# Mutating a nanobody against a bacterial DUF4258 protein

The target is a bacterial DUF4258 domain-containing protein: MSKEPFKRSDALKFARRLLDEGSVVLKQHAKDRMKERRLATTDIENIIEGGFINSEGEQRDGRWTYVIETPRMGLAVAFRCDEAGEAHELVIVSVWRKS

The starting binder is a 126-residue nanobody (VHH): QVQLVESGGGLVQAGGSLRLSCAASGLIFSSYTMAWFRRAPGKEREFVAAISPNGQILYYADSVKGRFTISRDHAKNTVSLQMNSLRPEDTAVYYCAALESWRIDDWDNEDAFDYWGQGTRVTVSA

Predicted starting complex, target first:
Amino acid sequence: MSKEPFKRSDALKFARRLLDEGSVVLKQHAKDRMKERRLATTDIENIIEGGFINSEGEQRDGRWTYVIETPRMGLAVAFRCDEAGEAHELVIVSVWRKS
Amino acid sequence: QVQLVESGGGLVQAGGSLRLSCAASGLIFSSYTMAWFRRAPGKEREFVAAISPNGQILYYADSVKGRFTISRDHAKNTVSLQMNSLRPEDTAVYYCAALESWRIDDWDNEDAFDYWGQGTRVTVSA
């Protein structure tokens, strides 16, 4: 049973933990956006470590998505949860530069 | 001189598992993106999975997502591919490759990789 939507502070903690554990996976769309924007994986790491979540999670196509932001960057993420509802993998859905 | 040496290939029944390993020497391992590619009989070599230099960011081909897991061990200078729920379509020679790059767009482009292993054969029987 899923424990989502996570509270914003919890979602951010989980994202940082999963990054430390090496449990962060890029989706094809995110890889394509990184190529278009000439972003490296260190840019993803920096957003997760230094960013914040300002809005509640949103459900899309049956999956909760959260936005981690810095003043310059945005990152859309989702979690894969185990049977107990605990987050075990962070999925990078998209990334963008702010104007 | 850089060497990448794959091991762990073999014959397995569909639904089974194998773990491939790649030992790297002659390079500063933590400076390299590591990847697995494969070549099935009669087909072009295709991307399977990649892992960032510090091991924190992973990328998978759609065909292997949820079944394969890439990992690396900086103490042993190895990269591994855990392959679960194997299918006959996974039959291929699997190659380890290394790229000194922070550019994400090169991870699935075989022409960008600097070093290659000799490959290890995986056969998945029906």
């Amino acid at each position: 049973m899923s424990k989502e939507p996570f509270k914003r502070s919890d979602a951010l903690k989980f994202a940082r933990r999963l990054l430390d554990e090496g449990s962060v996976v890029l989706k094809q769309h995110a890889k394509d956006r990184m190529k278009e924007r000439r972003l490296a994986t260190t840019d993803i790491e920096n957003i997760i470590e230094g960013g914040f979540i300002n809005s509640e999670g949103e459900q899309r196509d049956g999956r909760w998505t959260y936005v981690i932001e810095t003043p310059r960057m945005g990152l859309a993420v989702a979690f894969r949860c185990d049977e107990a509802g605990e987050a075990h993998e962070l999925v990078i859905v998209s990334v963008w530069r702010k104007s | 001189q850089v060497q990448l040496v794959e091991s762990g290939g073999g014959l397995v029944q569909a639904g089974g598992s194998l773990r491939l390993s790649c030992a790297a020497s002659g390079l500063i391992f933590s400076s390299y993106t590591m990847a697995w590619f494969r070549r099935a009989p009669g087909k072009e070599r295709e991307f399977v999975a990649a892992i960032s230099p510090n091991g924190q960011i992973l990328y998978y081909a759609d065909s292997v997502k949820g079944r394969f897991t890439i990992s690396r061990d900086h103490a042993k200078n190895t990269v591994s591919l855990q392959m679960n729920s194997l299918r006959p379509e996974d039959t291929a020679v699997y190659y380890c490759a290394a790229l000194e790059s922070w550019r994400i767009d090169d991870w699935d482009n075989e022409d960008a990789f600097d070093y290659w292993g000799q490959g290890t054969r995986v056969t998945v029987s029906a």

The site combines a target strand, V24 to L26, with neighboring helices. The nanobody's CDR2 loop pairs with that strand backbone to backbone and covers a largely hydrophobic patch formed by the target's V24, L26, T41 and I44. CDR3 reaches the helix bearing the target's K31, M34 and K35. Residues are numbered sequentially along each chain, without an antibody numbering scheme.

All structures and binding effects here are computed, and only experiments could confirm them. Each mutant is built from, and compared with, the best design so far, called the baseline.

1. How does I57→K + L58→I affect affinity? In CDR2, I57 rests on the target's hydrophobic patch, while L58 touches target V25 and makes backbone hydrogen bonds with V24 and L26. Predicted affinity drops sharply. The mutant cannot be placed on the target with confidence. Burying a lysine charge is a plausible cause, though the pair does not separate the two effects.

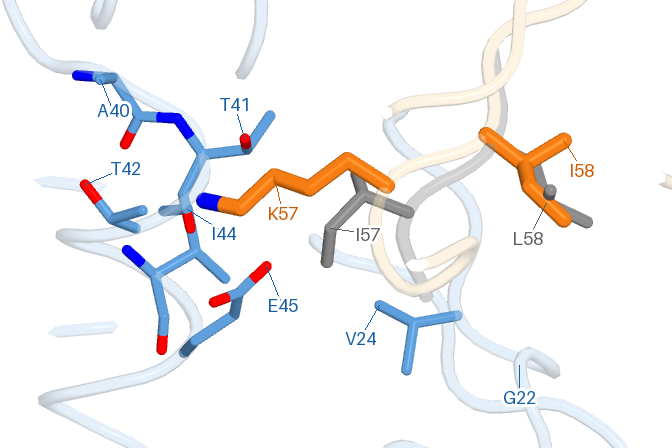
I57→K + L58→I laid onto the baseline's pose, with old side chains in gray, new ones in orange, and target residues including V24, T41 and I44 in blue. Here and below, any dashes link polar atoms that lie close in one sampled model; the discussion ignores those that don't recur across predictions.

2. Does N54→S make the binder stick better? N54, in CDR2, hydrogen-bonds to the target's E45. Yes, predicted binding improves, and this mutant becomes the baseline. Serine keeps the bond to E45, and the binder's S52 now meets target T41. A smaller side chain may let the loop settle closer.

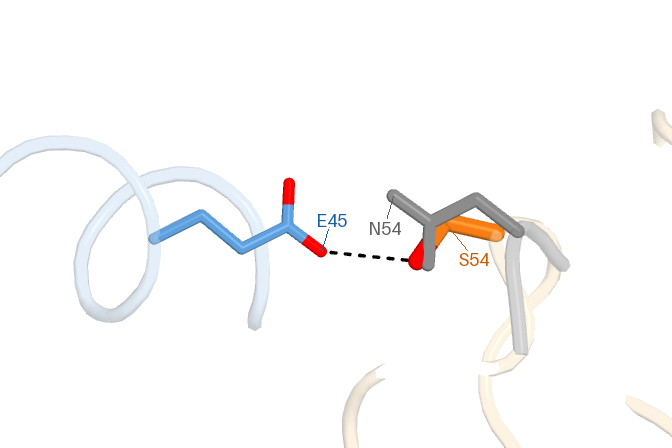
N54→S beside the target's E45.

3. What's the binding verdict on I57→E? In this baseline, I57 contacts the target's V24, L26, T41, I44 and E45. Strongly unfavorable: modelled binding is far weaker. No reliable bound arrangement emerges. A carboxylate would probably have to shed water to enter this patch, and would also face the like charge of E45.

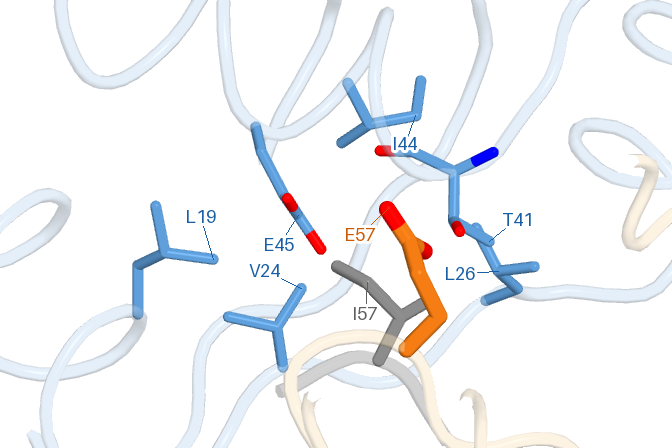
I57→E laid onto the baseline's pose, among the target's V24, L26, T41, I44 and E45.

4. What does I57→V do to affinity? It trims one carbon from the side chain that covers the same patch. Computed affinity decreases. Valine still reaches the target's L26 and T41 but loses V24, I44 and E45, and the binder's I104 slips off L26. Being hydrophobic seems insufficient without the size to fill the space.

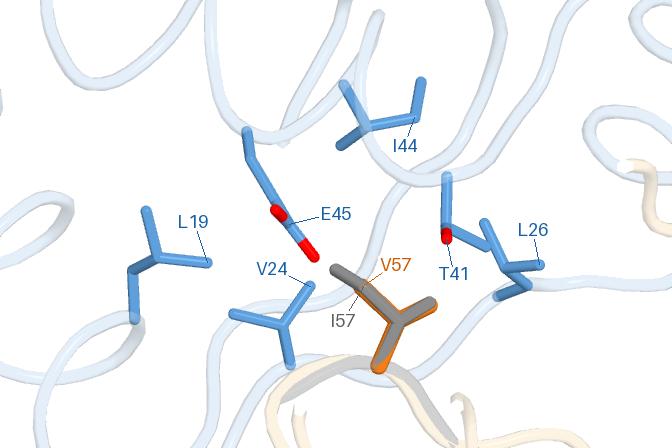
I57→V with the target's V24, L26, T41, I44 and E45.

5. Does Y59→F + I104→L tighten the binder's hold? Y59, in CDR2, lies against the target's L26, Q28 and K31 and hydrogen-bonds to Q28. I104, in CDR3, touches target L26, K31 and M34. No, predicted binding is much worse. Although both swaps are conservative, the model finds no convincing complex. The missing hydroxyl, the shifted branch point or both could be responsible.

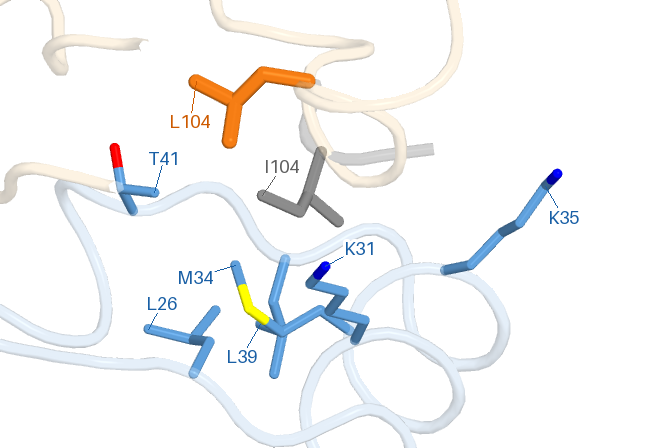
I104→L near the target's L26, K31, M34 and K35.

6. What's the verdict on L58→W? L58 pairs its backbone with the target's V24 and L26 and leans its side chain on V25. Very unfavorable: binding is expected to be far weaker. The binder's position becomes uncertain, perhaps because the bulky indole ring keeps the two backbones from pairing.

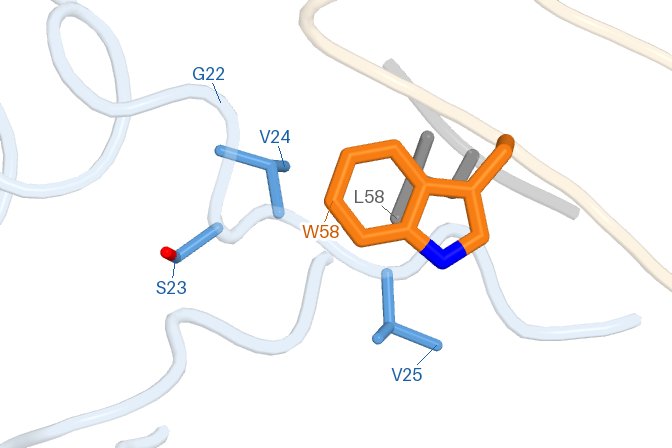
L58→W alongside the target's G22, S23, V24 and V25.

7. How does affinity respond to L58→S? The leucine resting on target V25 gives way to a small polar residue. Predicted affinity increases, and S58 joins the baseline. The V25 contact goes, as does that of binder I104 with target K31, but the backbone bonds to V24 and L26 remain. The binder's Q56 also gains a backbone bond to V24. A small side chain appears to let the pairing extend.

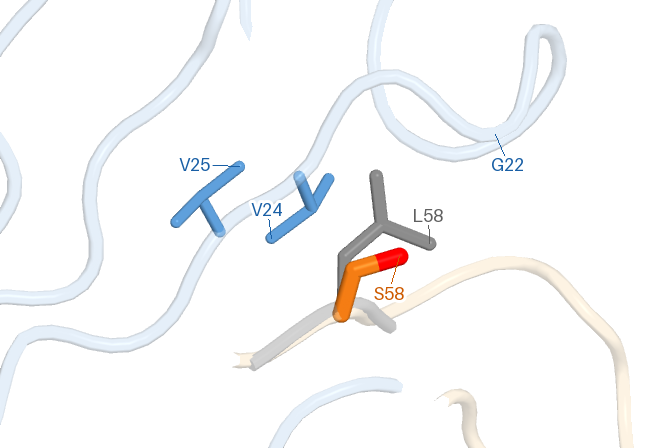
L58→S alongside the target's G22, V24 and V25.

8. Does Q56→R help the binder stick? Besides its backbone bond to the target's V24, this CDR2 glutamine touches target L19 and hydrogen-bonds to its backbone. Yes, modelled binding improves, and R56 is carried forward. Arginine gives up those hydrogen bonds, lies along the target's L19, G22 and E45, and forms salt bridges with D20, E45 and E49. A long, positive side chain likely suits this acidic cluster.

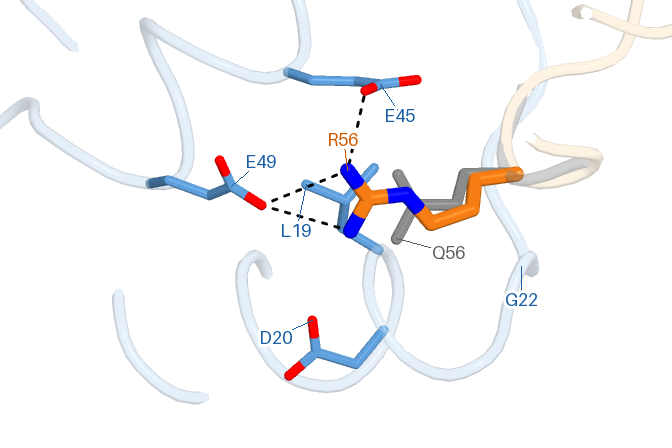
Q56→R with the target's L19, D20, G22, E45 and E49.

9. What's the binding verdict on R56→Y? An aromatic ring replaces the arginine that bridges the target's acidic cluster. Unfavorable: predicted binding is weaker. Tyrosine contacts the target's L19, D20 and E45 but cannot form salt bridges, which suggests that charge matters here beyond simply covering the surface.

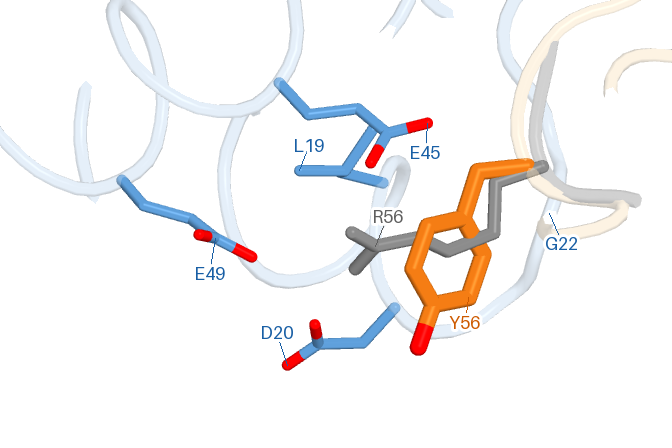
R56→Y with the target's L19, D20, G22, E45 and E49.

10. What effect does E100→N have on affinity? E100 sits in CDR3 and makes no lasting contact with the target. There is no discernible effect on computed affinity, so the baseline keeps E100. Asparagine does not engage the target either, which fits a position outside the interface.

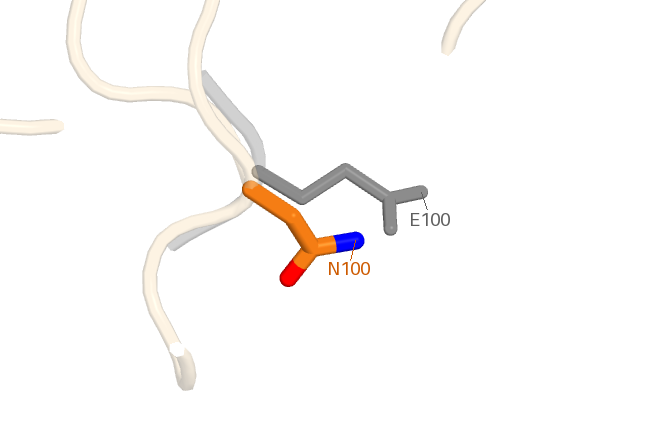
E100→N, with no target residue near enough to draw.

11. Does D106→Y + D108→G make the binder stick better? In CDR3, D106 has no steady partner on the target, while D108 forms a salt bridge with target K31. No, predicted binding gets much worse. Y106 settles against the target's K31 and K35, but G108 holds nothing. The lost salt bridge or a floppier loop could explain the drop, though the tyrosine may contribute too.

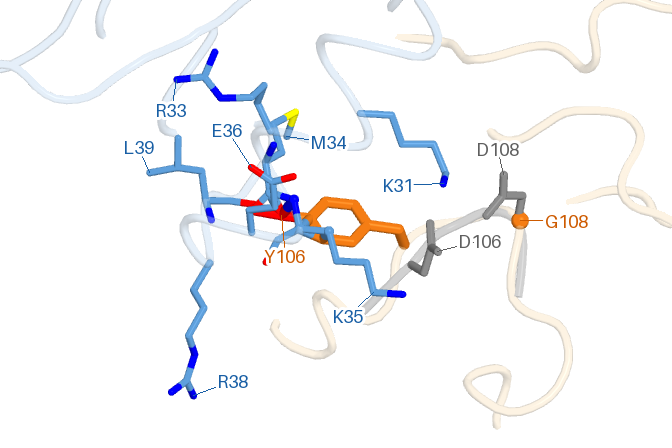
D106→Y + D108→G near the target's K31, M34, K35 and R38.

12. What's the verdict on D106→T? This time only the aspartate that stays clear of the target changes. Unfavorable: computed binding weakens. Threonine makes no consistent contact either, so the contacts do not explain this result.

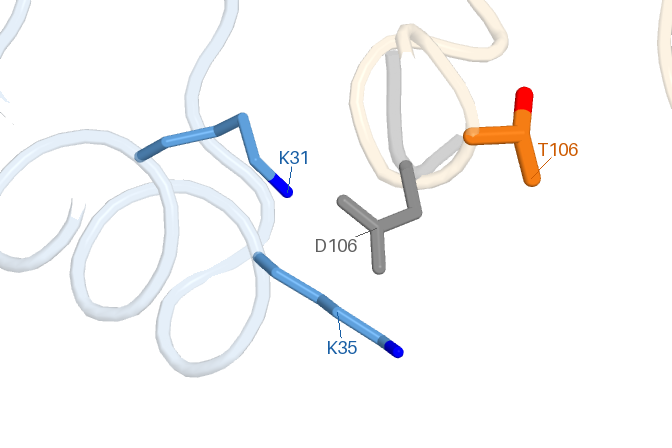
D106→T with the target's K31 and K35.

13. How does S54→G affect affinity? The serine hydrogen-bonds to the target's E45. Predicted affinity is about the same, and S54 stays. Glycine loses the bond at no apparent cost, suggesting that serine's earlier advantage over asparagine owes more to small size than to hydrogen bonding.

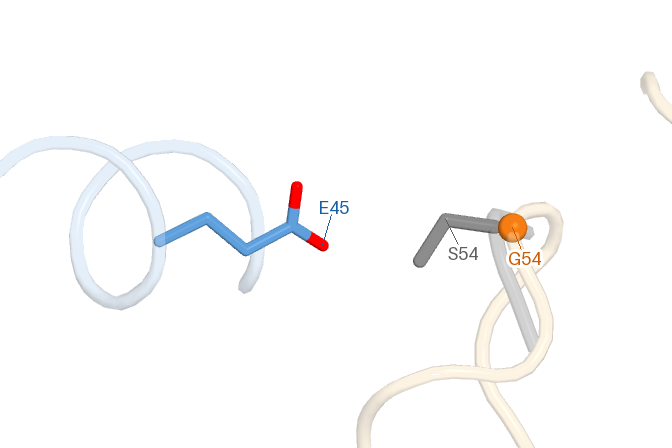
S54→G beside the target's E45.

14. Does Y59→E strengthen the binder's grip? The tyrosine spans the target's L26, Q28 and K31. No, modelled binding is far worse. Glutamate stays against K31 and even forms a salt bridge with it, but loses L26 and Q28. A charge pair apparently cannot replace the broad surface of the ring.

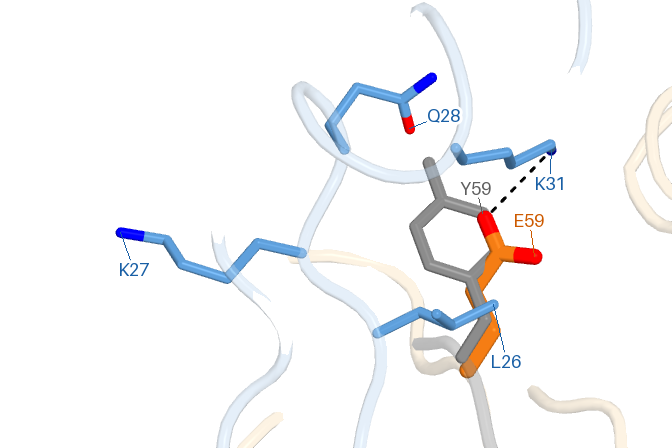
Y59→E with the target's L26, K27, Q28 and K31.

15. What's the binding verdict on E100→N + D106→L? Neither of these acidic CDR3 residues is in steady contact with the target. Favorable: predicted binding is stronger, and both mutations enter the baseline. The new residues also stay off the target. Elsewhere, binder W102 gains target R38 and binder I104 gains target K35, while binder R56 leaves target G22. The effect may therefore come through the shape of CDR3. Since E100→N alone is neutral, D106→L seems to matter, by itself or together with N100. Removing the charge at 106 is unlikely to be the whole reason, because threonine does that too.

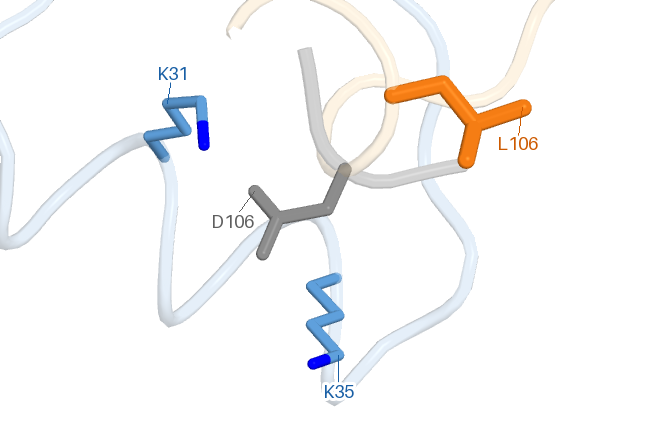
D106→L with the target's K31 and K35.

16. What does W102→D do to affinity? This CDR3 tryptophan now lies against R38 and A40 in a target loop. Computed affinity falls steeply. Aspartate keeps A40, makes a backbone hydrogen bond with target T41 and hydrogen-bonds to target T42. However, the R38 contact disappears, and binder I104 loses target K35. The new polar bonds probably cannot repay the loss of a large aromatic surface.

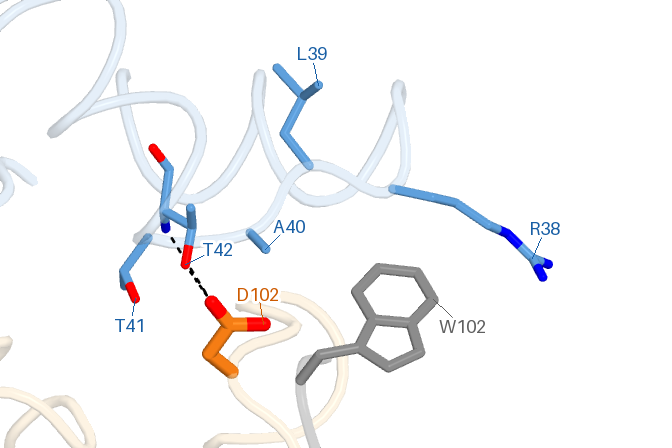
W102→D with the target's R38, L39, A40, T41 and T42.

17. Does I57→K + D105→E help the binder hold on? I57 covers the target's V24, L26, T41 and I44, and D105, in CDR3, touches target K35. No, binding is predicted to be much worse. The modelled complex is too uncertain to read contacts from. Neither mutation is tested alone, but the result matches the other mutants that put a charge at position 57.

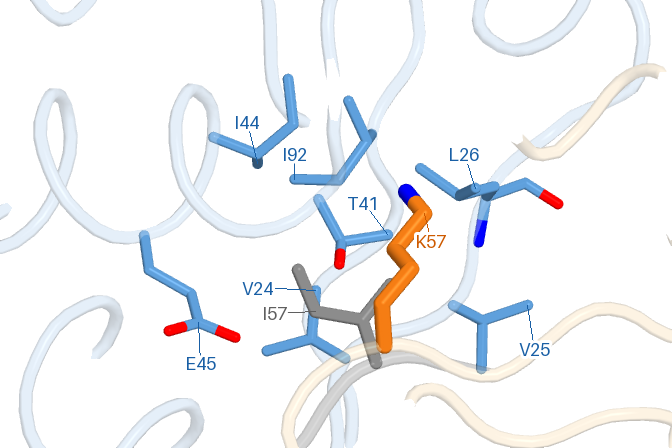
I57→K laid onto the baseline's pose, among the target's V24, L26, T41 and I44.

18. What's the verdict on I104→A + D105→L? I104 nestles among the target's L26, K31, M34 and K35, and D105 also touches K35. Strongly unfavorable: expected binding is far weaker. Alanine falls out of contact, while L105 meets the target's M34, R38 and L39. Binder W102 loses target R38 and A40, although binder W107 gains target L26, and binder R56 picks up target G22 and a backbone bond to V24. CDR3 seems to rearrange into a poorer fit, which cannot be pinned on either mutation alone.

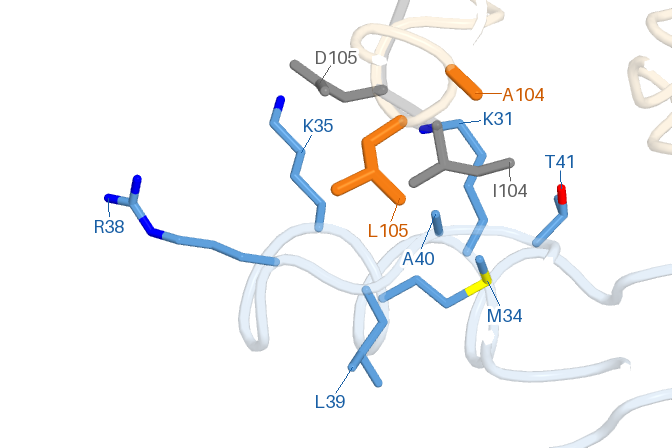
I104→A + D105→L near the target's K31, M34, K35, R38 and L39.

The best design of the series is mutant 15, which carries N54→S + Q56→R + L58→S + E100→N + D106→L and is predicted to bind far better than the start. Its sequence is: QVQLVESGGGLVQAGGSLRLSCAASGLIFSSYTMAWFRRAPGKEREFVAAISPSGRISYYADSVKGRFTISRDHAKNTVSLQMNSLRPEDTAVYYCAALNSWRIDLWDNEDAFDYWGQGTRVTVSA

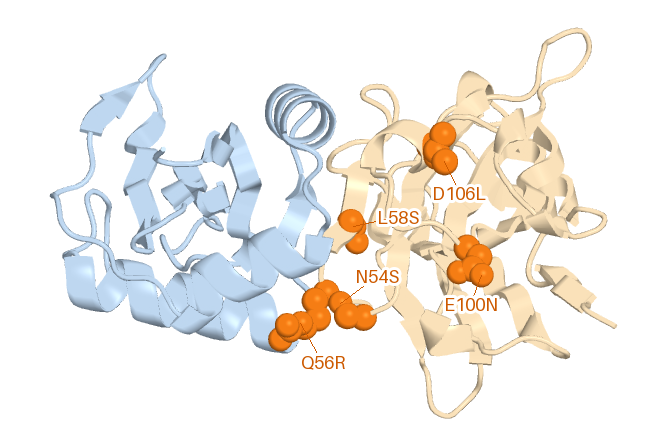
The whole final complex, with the target in pale blue, the binder in pale orange, and side chains that differ from the start as orange spheres.

So what does this target want from a binder? In CDR2, the predictions favor isoleucine at 57 to fill the hydrophobic patch, arginine at 56 to meet the target's D20, E45 and E49, and tyrosine at 59 to cover the target's L26, Q28 and K31. Binder position 58 appears to work through its backbone and does best with a small serine. Position 54 also favors a small residue, with or without a hydrogen bond.

In CDR3, the predictions favor tryptophan at 102 against the target's R38 and A40. They also support keeping I104 against the target's L26 and M34, and D108 paired with target K31, though those positions change only in double mutants. Leucine at 106, alongside N100, seems to help indirectly.

The changes to avoid, by these predictions, are a charge or a shorter side chain at 57, bulk at 58, loss of the positive charge at 56, and an acid in place of the aromatic ring at 59 or 102, even when that acid makes new polar bonds.